# Substitutions in a minibinder against a DUF1659 domain-containing protein

The target was a DUF1659 domain-containing protein from Bacillaceae.

Target sequence: MADILNSRLTLELNEGNDENGNVMLKYKHFNNVKTTALDEDLHDVAVALGALQAFPVVSMKRVNEYDLSTLAAQES

Starting binder sequence: MLSRREAARLFADALAKLFRIMEDMSEEEAEEIVEELYEEISRRMGEDSARLFRRIAELLKKYGVEEPSEEFEEELEEL

The predicted pose of the binder on its target:
């Protein structure tokens, strides 16, 4: 299993339409989330933050970056 | 409608949860997050609520986010 270099929590907000009528989807990123954080803990955080937002949260995502170079080291 | 006490607890809970899952956050990074949330809270709940949120962020900076102390809880109740 490759090592996780970092994790990010991303919230997608529906902020309505711009002056041209286009849907405005905004993303809020919380970089440098602990790589050991449980998905359940991130979900709880996303829910709590959603209660503070002016606009509804329409998705909650975890994004991990993996270091594939560690697989080569393990195979030696 | 949230009372002041309910709002303070909501803010403390949300911010403490967020900071517990963050890795090695600098003071500047923490302040940037607080300011962004301040603006969202001001739009949703008004500026008085946003000022309360900032005071709570200062308490969490003073006492830490891992375990609430009795001193933290006493100061939170006095906001």
């Amino acid at each position: 299993m490759a090592d996780i270099l970092n994790s990010r929590l991303t919230l997608e907000l529906n902020e309505g339409n711009d002056e041209n009528g286009n849907v405005m989807l905004k993303y809020k990123h919380f970089n440098n989330v602990k790589t050991t954080a449980l998905d359940e803990d991130l979900h709880d955080v996303a829910v709590a933050l959603g209660a503070l937002q002016a606009f509804p949260v329409v998705s909650m995502k975890r994004v991990n970056e993996y270091d594939l170079s560690t697989l080569a080291a393990q195979e030696s | 409608m949230l009372s002041r006490r309910e709002a303070a607890r909501l803010f403390a809970d949300a911010l403490a949860k967020l900071f517990r899952i963050m890795e090695d956050m600098s003071e500047e990074e923490a302040e940037e997050i607080v300011e962004e949330l301040y603006e969202e809270i001001s739009r949703r709940m008004g500026e008085d609520s946003a000022r309360l949120f900032r005071r709570i962020a200062e308490l969490l900076k003073k006492y830490g986010v891992e375990e609430p102390s009795e001193e933290f809880e006493e100061e939170l109740e006095e906001l």

Every structure and binding effect described here was predicted by computation, and none was measured.

## Candidate 1

Three substitutions went into the binder's first helix: F to M at position 11, A to V at position 14 and I to W at position 21. Predicted affinity decreased sharply, so the starting design remained the current lead.

Binder M11 kept the contact with target L52, and V14 reached target L49 as well as A48 and L52. Binder I21 had nestled among target V33, A37, L42 and V45, whereas W21 lay against A37 and D41, keeping its backbone hydrogen bond to K34. The indole may have been too large for that hydrophobic patch, though its effect was not isolated.

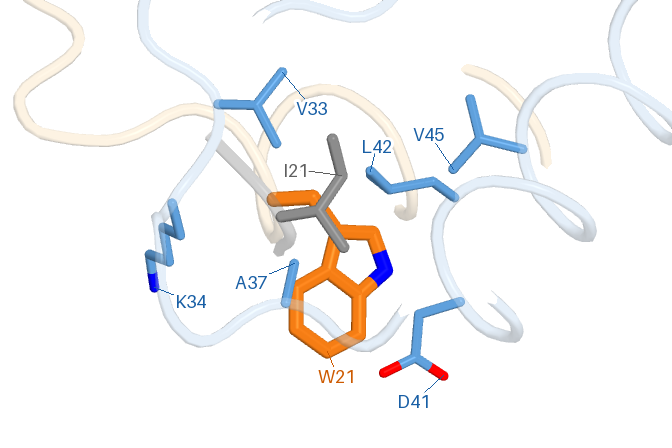
I to W at binder position 21, with the old side chain in gray, the new one in orange, and target residues including V33, A37, D41 and V45 in blue. These views use one predicted model apiece and draw its polar contacts as dashes; only those that persist from model to model count as bonds in the text.

## Candidate 2

E to D at position 40, in the second helix, was predicted to be harmless, with affinity about unchanged. Binder E40 had formed a salt bridge with target K28, packed against K28 and Q53, and hydrogen bonded to the A54 backbone, but it also sat near the like charge of target E15. The shorter D40 kept only the salt bridge. Less repulsion may have offset the lost contacts. The current lead stayed as it was.

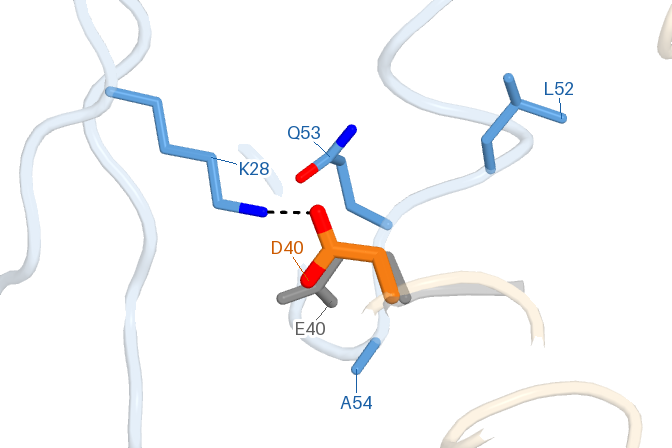
E to D at binder position 40, with target K28, Q53 and A54.

## Candidate 3

With A to F at position 14, predicted affinity decreased. The binder's small alanine had fitted against A48 and L52 on the target helix, while the ring touched A48 and L49. Binder K17 gained salt bridges to target D41 and D44, but binder I21 lost target V33. Extra bulk probably disturbed the close fit between the helices, and A14 was retained.

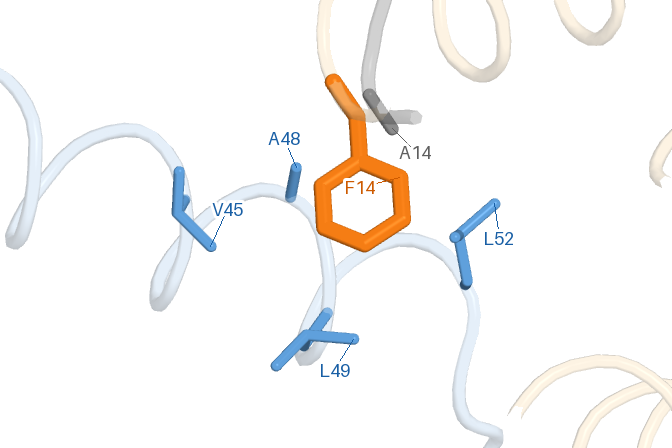
A to F at binder position 14, beside target A48, L49 and L52.

## Candidate 4

This candidate combined A to Y at position 14, I to M at position 41 and R to L at position 43. The set was predicted to be very harmful and was dropped. In the current lead, binder A14 and I41 both leaned on target L52, while R43 only grazed target A54. The variant could not be placed reliably on the target, so its contacts are unknown. Crowding by tyrosine would fit candidate 3, but remains a guess.

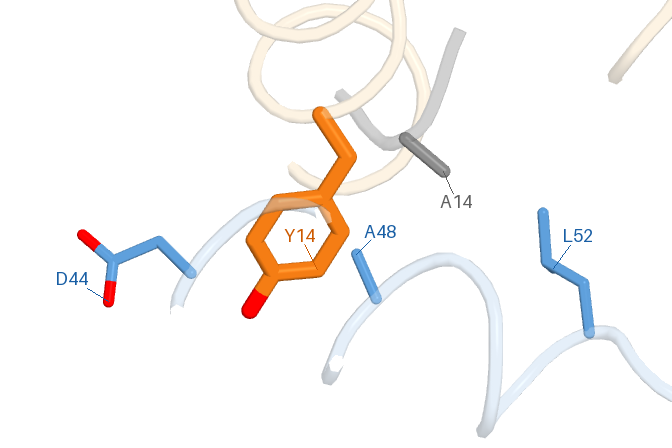
A to Y at binder position 14, with target D44, A48 and L52.

## Candidate 5

I to W at position 21, M to T at position 22 and R to L at position 44 together decreased predicted affinity greatly. No dependable bound arrangement emerged, and none was kept. Binder M22, in the loop, had made only glancing contact, but R44 had hydrogen bonded to the backbone of target A51 and Q53, which a leucine side chain cannot do. That loss or the bulk of W21 could have contributed.

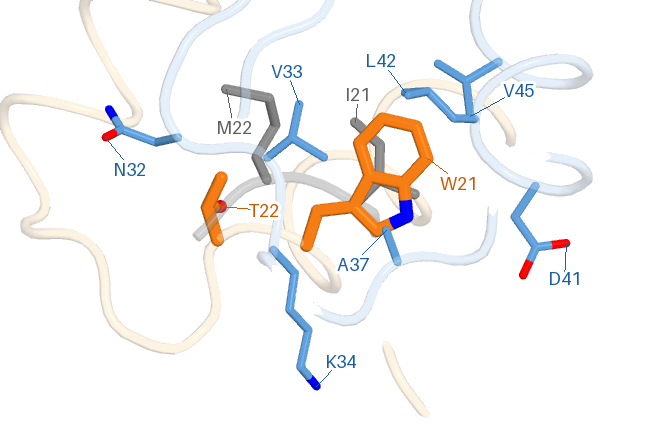
I to W at binder position 21 and M to T at position 22, near target N32, V33, K34 and V45.

## Candidate 6

A single loop substitution, E to Y at position 23, was predicted to be severely harmful and was discarded. Binder E23 had made a backbone-to-backbone hydrogen bond with target N32 and rested against N32 and K34. An aromatic ring might have upset this meeting of loops, but the modelled complex was too uncertain to show a cause.

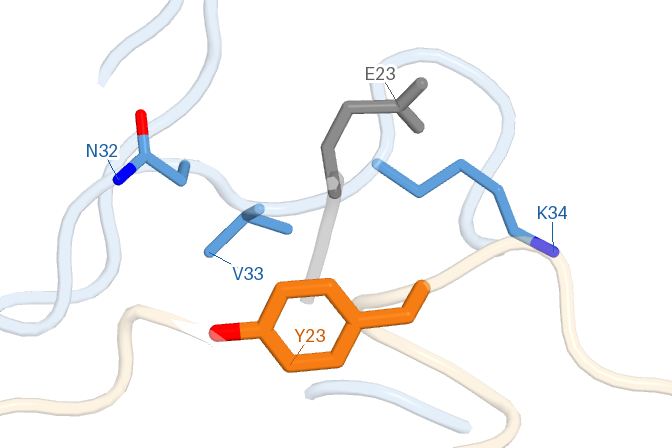
E to Y at binder position 23, with target N32, V33 and K34.

## Candidate 7

L to W at position 18, in the first helix, lowered predicted affinity. Binder L18 had covered a hydrophobic patch formed by target F30, V45 and L49, and tryptophan lost F30. New contacts from binder M22, L37 and R43 to target N32, F30 and A54, respectively, did not compensate. Leucine apparently matched the shape of the patch better, and it stayed.

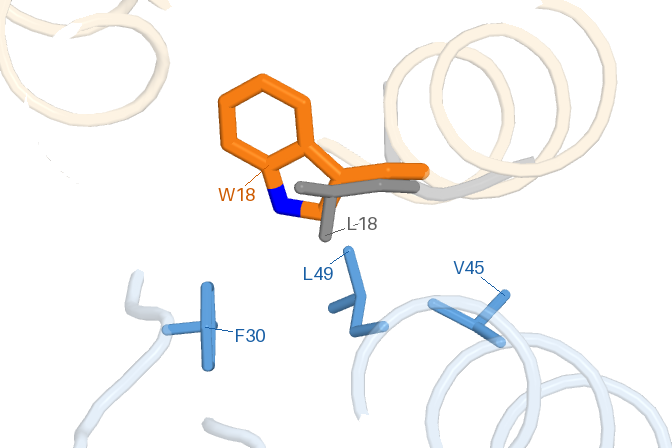
L to W at binder position 18, among target F30, V45 and L49.

## Candidate 8

R to K at position 44, in the second helix, was predicted to be helpful, and this design became the current lead. Lysine preserved the hydrogen bonds to the backbone of target A51 and Q53. Its packing narrowed to target A54, where arginine had also touched A51, L52 and Q53, and binder R43 now settled against A54 too. A compact ammonium group may suit the exposed carbonyls at the end of the target helix better than a broad guanidinium, although the contacts alone do not establish this.

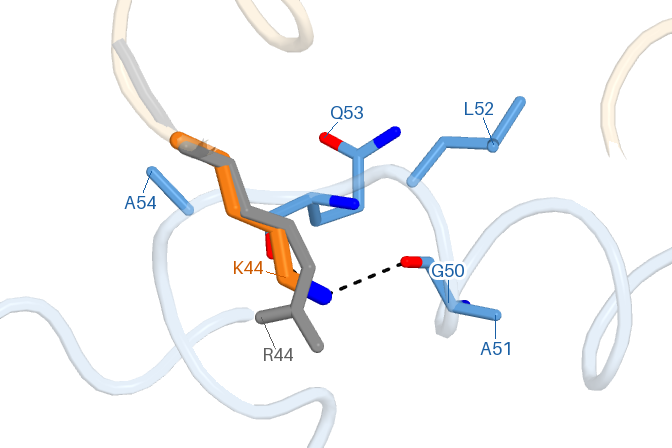
R to K at binder position 44, with target A51, L52, Q53 and A54.

## Candidate 9

Next came M to L at position 22, E to R at position 40 and K to R at position 44. Predicted affinity fell steeply, leaving the current lead in place.

Binder L22 added target F30 to its contact with V33. Binder R40 traded the salt bridge with target K28 for one with E15 and approached the like charge of K26, while the restored R44 hardly reached the target. Binder L10 lost target L52, and binder L18 and L37 lost target L49. The charge reversal may have pulled the hydrophobic face out of register, but the set also undid the previous candidate's substitution.

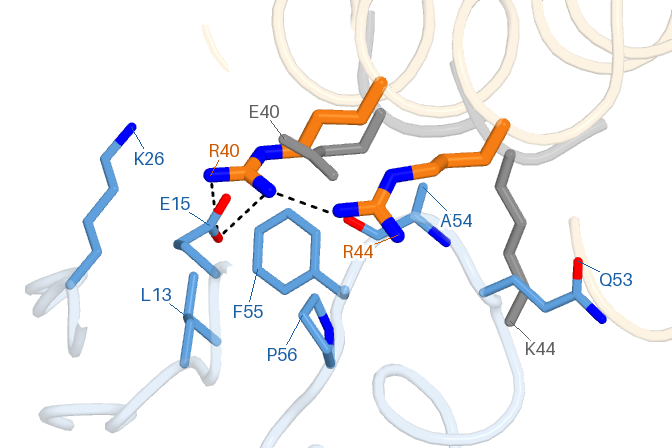
E to R at binder position 40 and K to R at position 44, with target E15, K26, Q53, A54 and F55.

## Candidate 10

The combination of I to M at position 21, E to R at position 40 and R to D at position 43 was predicted to be strongly harmful and was not kept. Binder M21 exchanged target V33 for D41, R40 again paired with target E15, and D43 had no lasting contact. The binder shifted on the target, separating its L37 from target L49 and its I41 from target L52, and breaking the hydrogen bond from K44 to target A51. Both designs carrying R40 thus lost central hydrophobic contacts, which suggests a common cause without proving one.

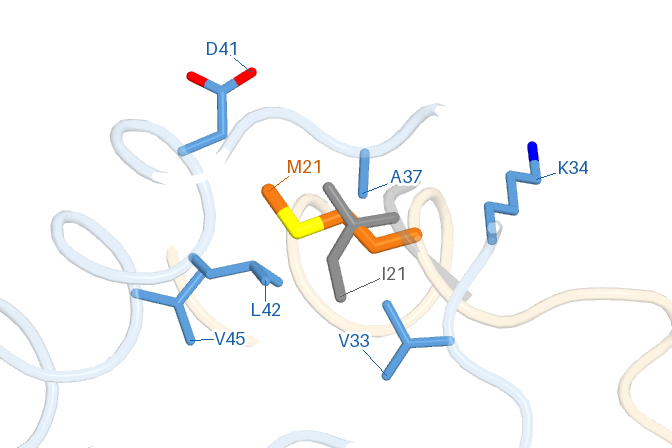
I to M at binder position 21, near target V33, A37, D41, L42 and V45.

## Candidate 11

After I to M at position 21, I to M at position 41 and R to V at position 43, predicted affinity decreased by a large margin. Binder M21 lost target V33 and A37 while gaining D41, and binder K44 lost its hydrogen bond to target Q53. Binder M41 and V43 still touched target L52 and A54, respectively. Flexible methionines may have packed less snugly than the branched isoleucines, but no single substitution could be blamed. The current lead was unchanged.

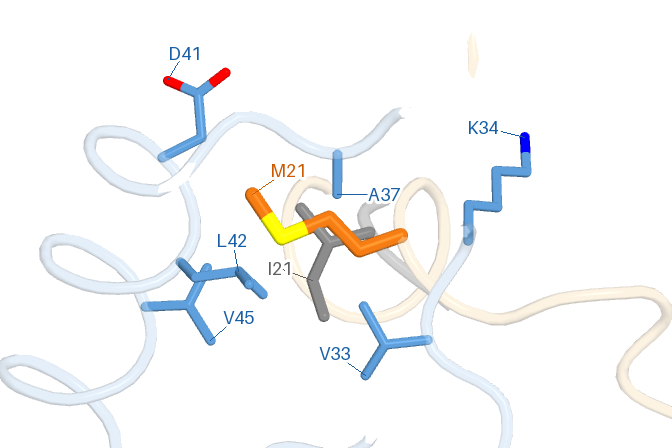
I to M at binder position 21, with target V33, K34, A37 and D41.

## Candidate 12

I to A at position 21, E to A at position 23 and R to E at position 43 were together predicted to be harmful, so the current lead stood. Binder A21 gave up the isoleucine's hydrophobic packing but held the backbone hydrogen bond to target K34. Binder A23 preserved the contacts with target N32 and K34, while E43 let go of target A54. Lost packing at either position 21 or 43 could explain the decrease.

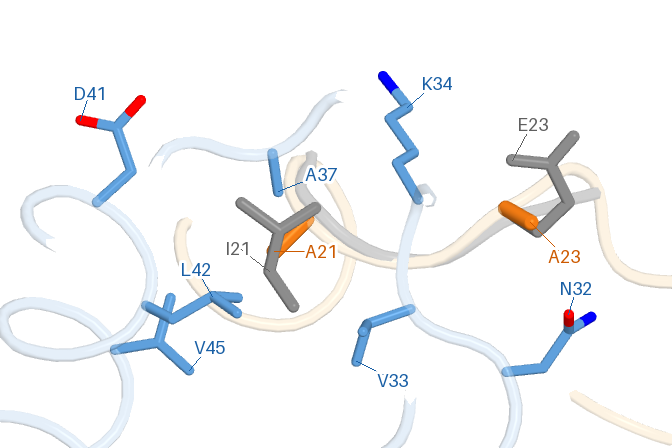
I to A at binder position 21 and E to A at position 23, with target N32, V33, K34 and V45.

## Candidate 13

E to N at position 40 decreased predicted affinity and was not carried forward. Asparagine hydrogen bonded to target K28 and Q53, and binder E23 gained a backbone hydrogen bond to target N32, but the salt bridge to K28 was gone. Since the similarly sized aspartate had been tolerated in candidate 2, the missing negative charge was the likelier cause than the shorter reach.

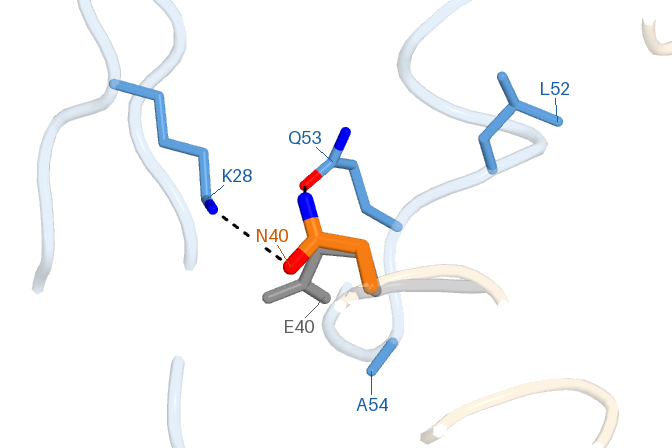
E to N at binder position 40, beside target K28, Q53 and A54.

## Candidate 14

In the first helix, K to Y at position 17 was predicted to be harmful. Lysine and tyrosine each only brushed target V45 and A48, so the contacts did not explain the result. The current lead kept K17.

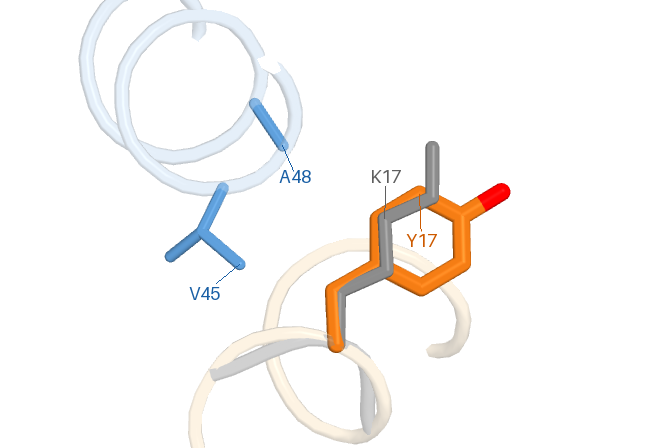
K to Y at binder position 17, with target V45 and A48.

## Candidate 15

K to F at position 17 brought a large decrease in predicted affinity and was set aside. The ring packed against target V45, while binder I21 lost target A37. Both aromatic substitutions removed a positive charge near target D41 and D44, which lysine had reached in candidate 3, so weaker electrostatic attraction is one possible explanation.

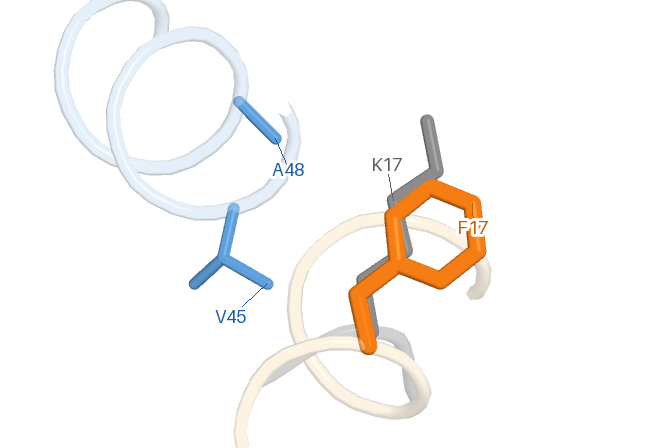
K to F at binder position 17, with target V45 and A48.

## Candidate 16

I to A at position 41 was predicted to be highly harmful, and isoleucine was retained. Binder I41 had pressed against target L52, which alanine scarcely reached. Binder M45 picked up a contact with L52, and R43 lost target A54. The truncation probably left a gap beside L52 that methionine could not adequately fill.

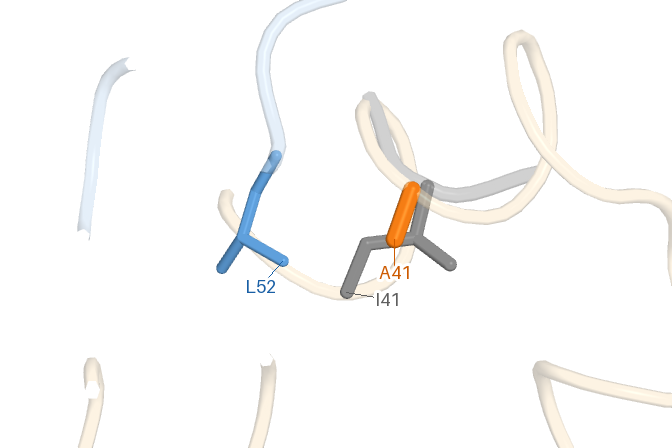
I to A at binder position 41, next to target L52.

## Candidate 17

This candidate joined I to A at position 21, E to A at position 23 and E to D at position 40. Predicted affinity increased, making it the current lead.

Binder A21 and A23 kept their backbone hydrogen bonds to target K34 and N32, respectively, although the packing of I21 was lost. Binder D40 held the salt bridge with target K28 and hydrogen bonded to Q53 in place of the A54 backbone. The same alanines had appeared in candidate 12, so the difference between those designs lay in keeping R43, introducing D40, or both. D40 alone had been neutral in the starting design, so the credit belongs to the combination.

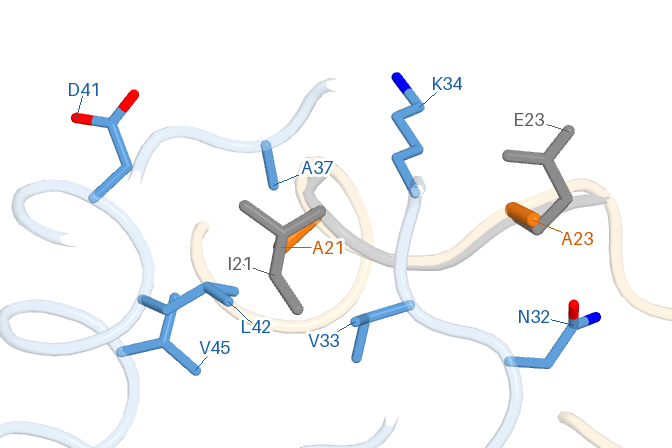
I to A at binder position 21 and E to A at position 23, near target N32, K34, A37 and L42.

## The resulting design and what the target favors

Candidate 17 was the best design overall, with predicted affinity far above that of the start. It carried I to A at position 21, E to A at position 23, E to D at position 40 and R to K at position 44.

Final binder sequence: MLSRREAARLFADALAKLFRAMADMSEEEAEEIVEELYEDISRKMGEDSARLFRRIAELLKKYGVEEPSEEFEEELEEL

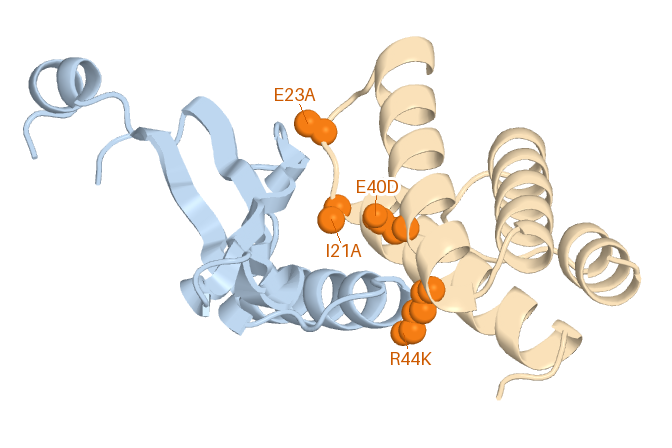
The whole final complex, with the target in pale blue, the binder in pale orange and the side chains that differ from the start as orange spheres.

The predictions favored a closely fitted hydrophobic face against the target helix. Binder L10, F11, A14 and I41 surrounded target L52, while L18 and L37 covered target L49. Size appeared to matter: a small residue at position 14, leucine over tryptophan at 18, and a full isoleucine over alanine at 41.

Around that face, they favored an acidic residue at binder position 40 for target K28, lysine at 44 for the backbone at the end of the target helix, and lysine over an aromatic at 17. Binder positions 21 and 23 held the target loop at K34 and N32 through backbone hydrogen bonds, and alanines sufficed there alongside D40 and R43.

The predictions argued against aromatics at binder positions 14, 17, 18 and 23, and against neutralizing position 40. Designs with arginine at 40, tryptophan or methionine at 21, or a replacement for R43 also had lower predicted affinity, though those substitutions were only tried in combination with others.